Student: The target is a VapC family toxin of a type II toxin-antitoxin system from an Omnitrophica bacterium.

Target: MISKTRPNTSTTKDAATVLVDTDVLIWCMRGNDKARRALNRLKTYAVSSVTVMELIQGARSRRELKAIKAFLAQPQIVHHVMDVPVTVKALSFLESFALSHGMMMADALVAATARCADLCVFTGNAGDYRFIPGLKIRRFTL

Starting minibinder: MSLKELLKKEIEELIEESNNKEEAKVFKKLLKSVSDSINDSQALANVLVQGVFLAAGLYEKRGMSEKDADKLIDKVEAAAKKAKRKFRRQQ

Structure prediction before any mutation:
Amino acid sequence: MISKTRPNTSTTKDAATVLVDTDVLIWCMRGNDKARRALNRLKTYAVSSVTVMELIQGARSRRELKAIKAFLAQPQIVHHVMDVPVTVKALSFLESFALSHGMMMADALVAATARCADLCVFTGNAGDYRFIPGLKIRRFTL
Amino acid sequence: MSLKELLKKEIEELIEESNNKEEAKVFKKLLKSVSDSINDSQALANVLVQGVFLAAGLYEKRGMSEKDADKLIDKVEAAAKKAKRKFRRQQ
Repeated sequence: MISKTRPNTSTTKDAATVLVDTDVLIWCMRGNDKARRALNRLKTYAVSSVTVMELIQGARSRRELKAIKAFLAQPQIVHHVMDVPVTVKALSFLESFALSHGMMMADALVAATARCADLCVFTGNAGDYRFIPGLKIRRFTL
Repeated sequence: MSLKELLKKEIEELIEESNNKEEAKVFKKLLKSVSDSINDSQALANVLVQGVFLAAGLYEKRGMSEKDADKLIDKVEAAAKKAKRKFRRQQ
């Protein structure tokens, strides 16, 4: 078993309680004032590796890719990886909701990340998640 | 003077110097983004990413040629470099 010593919390960085979905980040990067201010109010927030991959995949140029990487490197953005617990939970969500609700793979992984880390999903597409029992959701509206 | 405040000044200069209506609209959005940012890191990251995305959006919608979009991005990157250089000199 690999263990890590956490730094003492004497630093003032707050723990992330919100997992920001891809759509809100895209609106912020496009200069939408409401999205930008909403993210500012969070101070610290999490993103899933799936969201990072979606943003990178959507880059239309090396200039966009460089800018996306610099944005995601901000110290207030906490990155959550798709580890074994998240993968298992996402599979369970897809087994339960893919046929009944058309759940997509990326949404299953975001929801699983939030469930495993006890985070609230901050999304403009709350309908993609609302059918998942017990999932904390905060809706972003334009 | 903070990096955020130096960046605001550089963007204000871009607005004053701009001869392109669509370009000036982008710079005004960037100025608002810097003004609303809570620290230097956020201000710099947002300006750079939003400059690129807004310019690309204008090109895609034919609001700006590719050449003019690239020039806009160059101006934003140069403004950020200039602000960072001035900030280091104050150290």

Tutor: Every structure and outcome here is a computed prediction, not a measurement.

Student: I can only afford changes that improve binding. Does the binder's asparagine 46 to valine qualify?

Tutor: It qualifies; predicted binding rises. In helix 3, Asn46 only grazes the target's Cys28, Arg36, Phe71 and Gln74, and valine brushes just Arg36. Elsewhere, binder Lys29 gains a salt bridge to target Asp33, and binder Ser33 a hydrogen bond to target Arg36, so helix 2 may settle better. This design becomes the template for further changes.

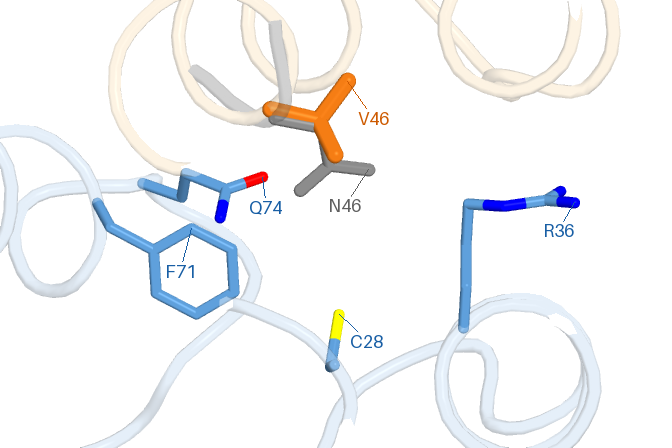
Asparagine 46 to valine, old side chain gray and new orange, with target Cys28, Arg36, Phe71 and Gln74 in blue. Here and below, any dashes link polar atoms that lie close in one sampled model; the discussion ignores those that don't recur across predictions.

Student: How does aspartate 36 to glutamate, with isoleucine 38 to leucine, compare with the template?

Tutor: It probably outperforms it by far. In helix 2, Asp36 forms a salt bridge with target Arg36. The longer glutamate pairs with both Arg36 and Arg37, though a backbone hydrogen bond to target Asn40 goes. In the binder's loop, Leu38 rests against that asparagine, which isoleucine hardly reaches. Either change could be responsible, and both join the template.

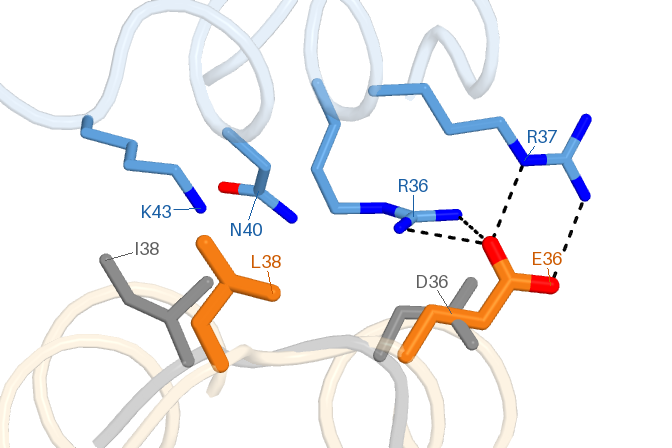
Aspartate 36 to glutamate and isoleucine 38 to leucine, with target Arg36, Arg37 and Asn40.

Student: Which way do serine 37 to lysine and glutamine 42 to histidine push binding?

Tutor: Sharply downward in the prediction. In the template, loop residue Ser37 skims target Asn40, while Gln42 in helix 3 lightly meets target Asn40, Gln74 and Gln76. The new design has no reliable placement, so contacts cannot show which change hurts.

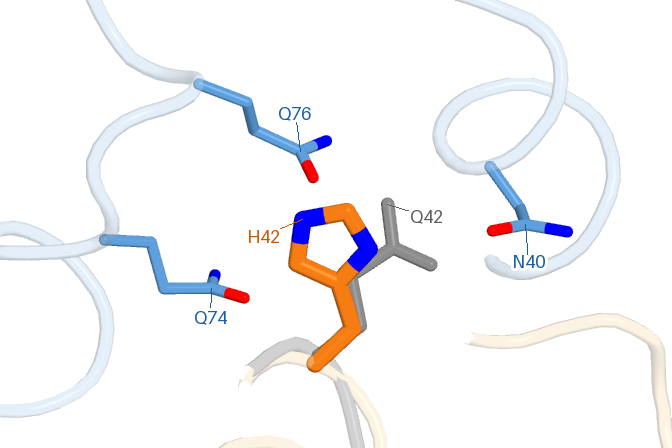
Glutamine 42 to histidine, with target Asn40, Gln74 and Gln76.

Student: Is isoleucine 73 to leucine an upgrade?

Tutor: No, a predicted downgrade. Both side chains lean from helix 4 onto target Arg63, but with leucine, binder Val52 loses its contact with target Ala67. The different branching may disturb the neighbouring helix.

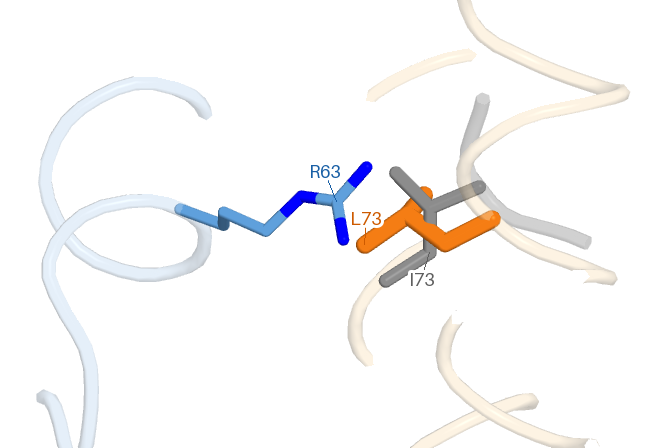
Isoleucine 73 to leucine, with target Arg63.

Student: Does glutamate 60 to aspartate earn a place in my budget?

Tutor: It doesn't; modelled binding falls. Glu60 in helix 3 lies against target Arg60. The shorter aspartate forms a salt bridge there instead, and binder Val52 loses its packing against target Arg63. The charge pair apparently fails to repay the lost packing.

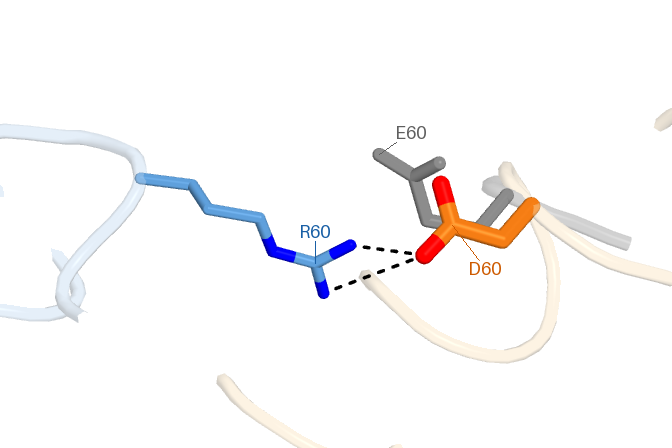
Glutamate 60 to aspartate, with target Arg60.

Student: Weigh lysine 32 to serine plus valine 49 to alanine against the template.

Tutor: It probably underperforms badly. Lys32 in helix 2 pairs with target Asp33, and Val49 in helix 3 nestles among target Met29, Ala67 and Phe71. Removing both a charge and hydrophobic bulk plausibly weakens two anchors, but no dependable bound structure emerges to confirm this.

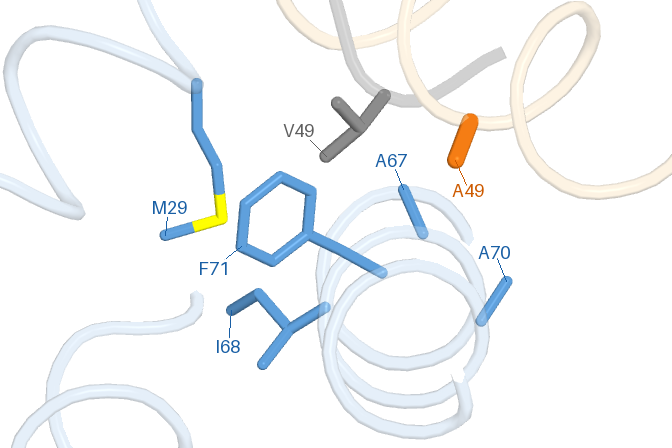
Valine 49 to alanine, with target Met29, Ala67, Ile68 and Phe71.

Student: Where do lysine 29 to threonine and valine 49 to methionine send binding?

Tutor: Far downward, as computed. Lys29 in helix 2 bridges to target Asp33 and hydrogen-bonds to the backbone of target Gly31; threonine merely grazes that glycine. Binder Met49 keeps target Met29 and Phe71 but loses Ala67, and binder Ala45 comes off Phe71. Methionine may fit this patch poorly, though the lost lysine could matter as much.

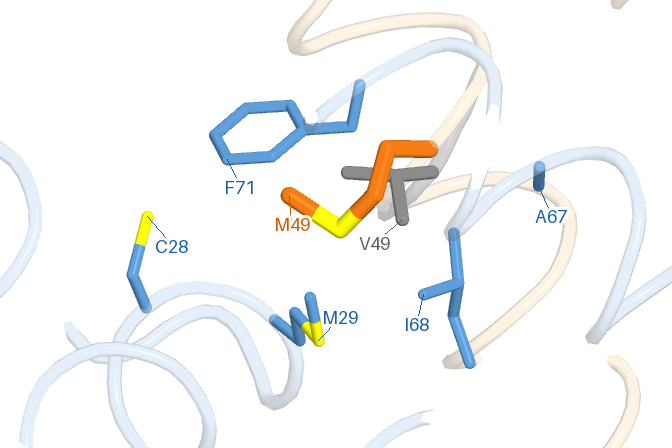
Valine 49 to methionine, with target Met29, Ala67 and Phe71.

Student: Is glutamate 36 to asparagine, with leucine 54 to proline, an upgrade?

Tutor: No, a large predicted downgrade, with no trustworthy docking. Asparagine lacks the charge that pairs with target Arg36 and Arg37. Leu54 rests on target Arg30, and proline there may distort helix 3. Their effects cannot be separated.

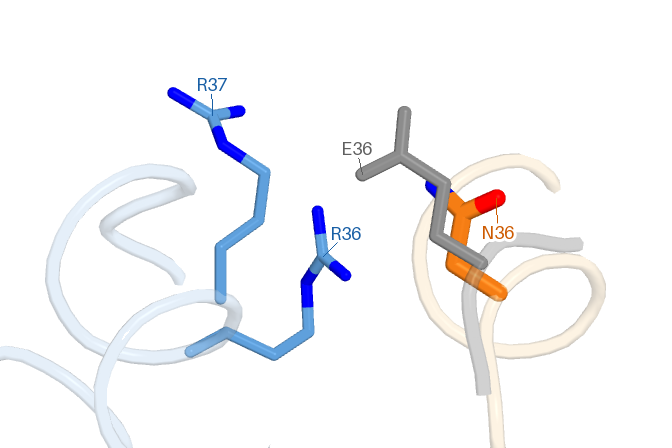
Glutamate 36 to asparagine, with target Arg36 and Arg37.

Student: Is lysine 32 to serine, with glutamate 36 to aspartate, worth paying for?

Tutor: It isn't; expected binding drops steeply, and the binder's position becomes uncertain. The template's residues form salt bridges with target Asp33, Arg36 and Arg37. Removing one charge and shortening the other side chain may loosen helix 2.

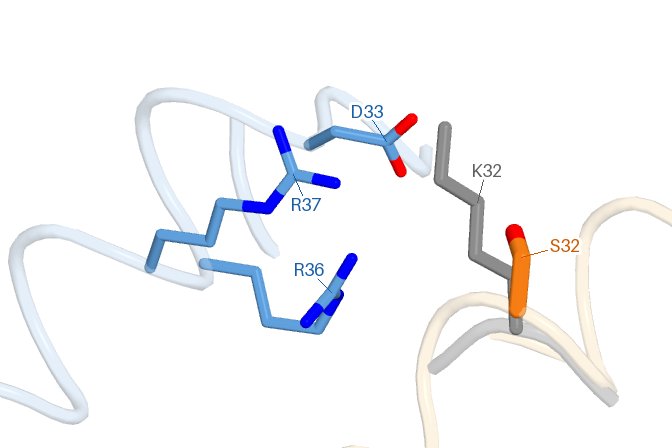
Lysine 32 to serine, overlaid on the template's pose, with target Asp33, Arg36 and Arg37.

Student: How does alanine 56 to arginine, with glycine 57 to aspartate, measure up?

Tutor: It probably beats the template. Both positions in helix 3 start with little or no target contact. Arg56 now lies along target Arg60 and Glu64, forming a salt bridge with the latter, while Asp57 pairs with target Arg30. Binder Val49 also reaches target Ile68. These gains seem to outweigh having binder Arg56 near the target's positive Arg30 and Arg60, and binder Lys61 near Arg30. Both changes enter the template.

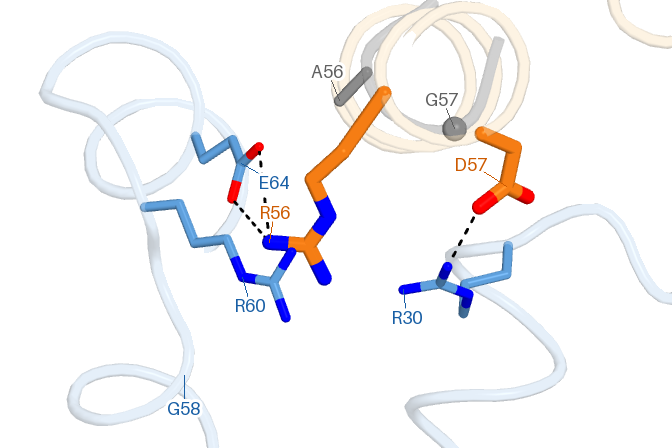
Alanine 56 to arginine and glycine 57 to aspartate, with target Arg30, Arg60 and Glu64.

Student: In which direction do asparagine 39 to aspartate and leucine 54 to methionine move binding?

Tutor: Nowhere much; the prediction stays put, as does the template. Loop position 39 has no lasting target contact either way. Met54 trades target Arg30 for Gly31, while binder Lys29 stops packing against that glycine, perhaps an even exchange.

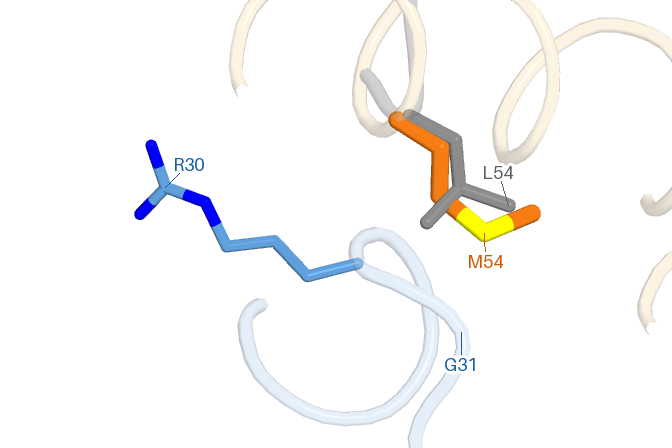
Leucine 54 to methionine, with target Arg30 and Gly31.

Student: Is serine 35 to lysine, with asparagine 39 to aspartate, an upgrade?

Tutor: No, more of a predicted sidegrade. Neither position 35 in helix 2 nor position 39 steadily engages the target, before or after, so the new charges presumably find no partner.

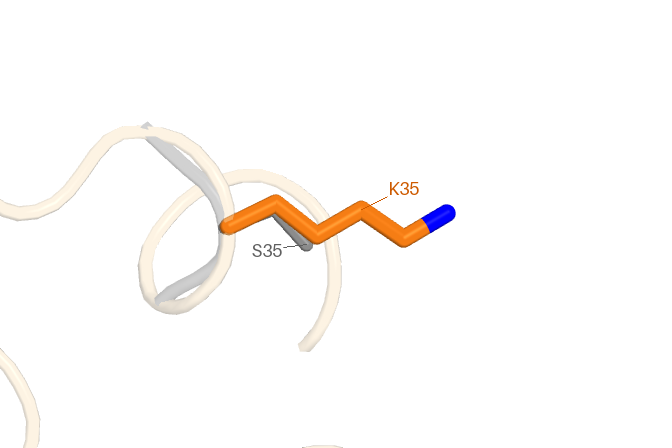
Serine 35 to lysine, with no target residue close enough to draw.

Student: Does leucine 54 to methionine alone merit the expense?

Tutor: It doesn't; computed binding is about flat. Here methionine keeps leucine's contact with target Arg30 and adds Gly31. Either hydrophobic side chain seems adequate, and leucine stays.

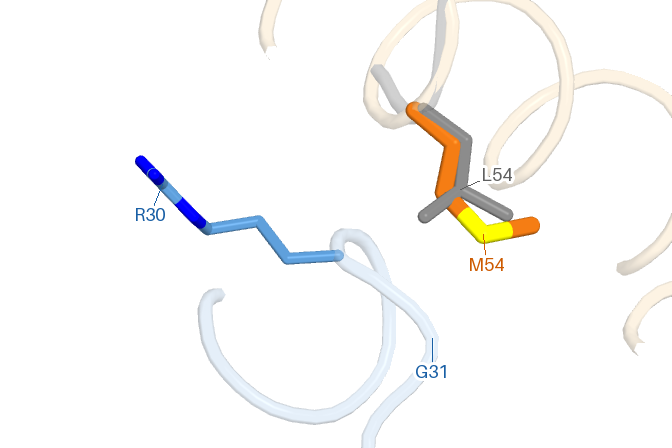
Leucine 54 to methionine, beside target Arg30 and Gly31.

Student: Evaluate glutamate 36 to aspartate plus leucine 48 to alanine against the template.

Tutor: It probably underperforms. Aspartate keeps target Arg36 and regains the backbone hydrogen bond to Asn40, but loses the bridge to Arg37. Position 48 in helix 3 only brushes target Ala67 either way. The missing bridge is a likely cause, though trimming leucine might also weaken the binder's fold.

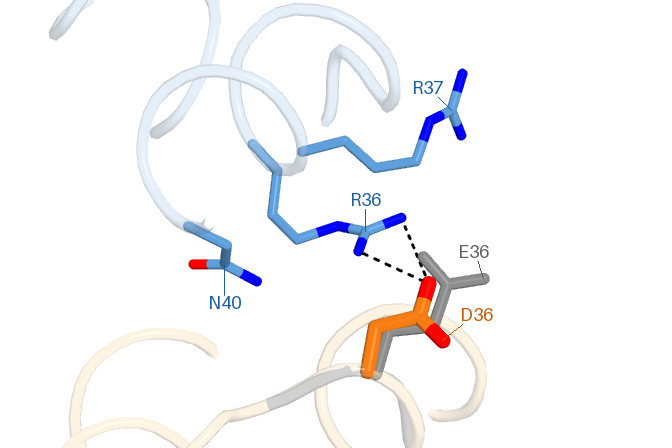
Glutamate 36 to aspartate, with target Arg36, Arg37 and Asn40.

Student: Which way does binding go with glutamate 12 to lysine and asparagine 39 to aspartate?

Tutor: It is predicted to stay roughly level. Position 12 in helix 1, like 39, makes no persistent target contact with either residue, which may be why even a charge reversal is tolerated.

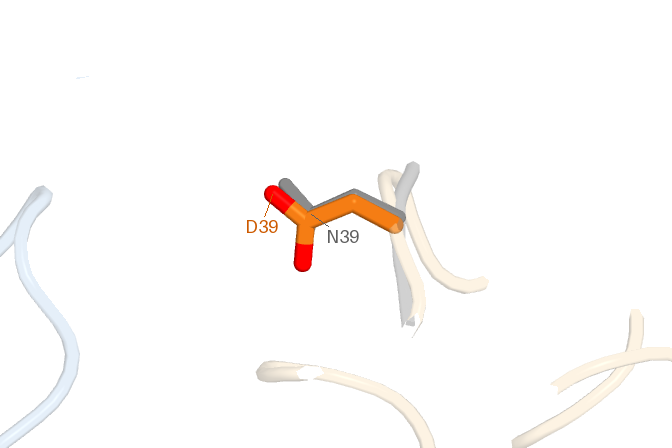
Asparagine 39 to aspartate, with no target residue near enough to show.

Student: Is glutamate 36 to glutamine, with valine 52 to leucine, a step up?

Tutor: No, a modelled step down. Glutamine hydrogen-bonds to target Arg36 and has a backbone hydrogen bond with Asn40, but both salt bridges vanish. In helix 3, Leu52 keeps valine's contacts with target Arg63 and Glu64 but loses Ala67. Binder Ser33 also lets go of target Arg36. Lost charge, added bulk or both may be responsible.

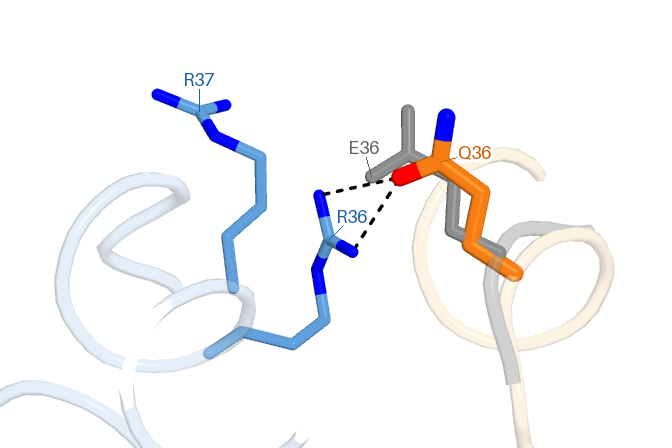
Glutamate 36 to glutamine, with target Arg36 and Arg37.

Student: Which design is best overall?

Tutor: The one carrying Glu36, Leu38, Val46, Arg56 and Asp57, predicted to bind far better than the start: MSLKELLKKEIEELIEESNNKEEAKVFKKLLKSVSESLNDSQALAVVLVQGVFLARDLYEKRGMSEKDADKLIDKVEAAAKKAKRKFRRQQ

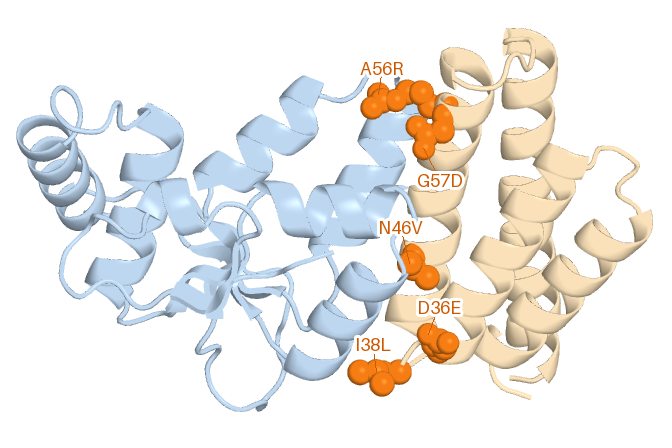
The final complex, target pale blue and binder pale orange, with changed side chains as orange spheres.

Student: What does this target want from a binder?

Tutor: The predictions favor a hydrophobic centre surrounded by charge pairs. On binder helix 3, Ala45, Val49, Val52 and Phe53 cover the target's Met29, Ala67, Ile68 and Phe71, while binder Gln50 hydrogen-bonds to the backbone of target Cys28.

Around that centre, they favor acids facing the target's arginines: binder Glu36 for Arg36 and Arg37, Asp57 for Arg30, Glu60 for Arg60, and Asp74 and Glu77 for Arg63. The target's Asp33 takes binder Lys29 and Lys32, and its Glu64 takes binder Arg56.

Single changes support valine at binder position 46, glutamate over aspartate at 60, and isoleucine over leucine at 73. Paired changes, less conclusively, support leucine at 38 and argue against shortening or neutralizing Glu36, removing those lysines, resizing Val49 or Val52, or putting proline in helix 3. New charges away from the interface bring no predicted gain.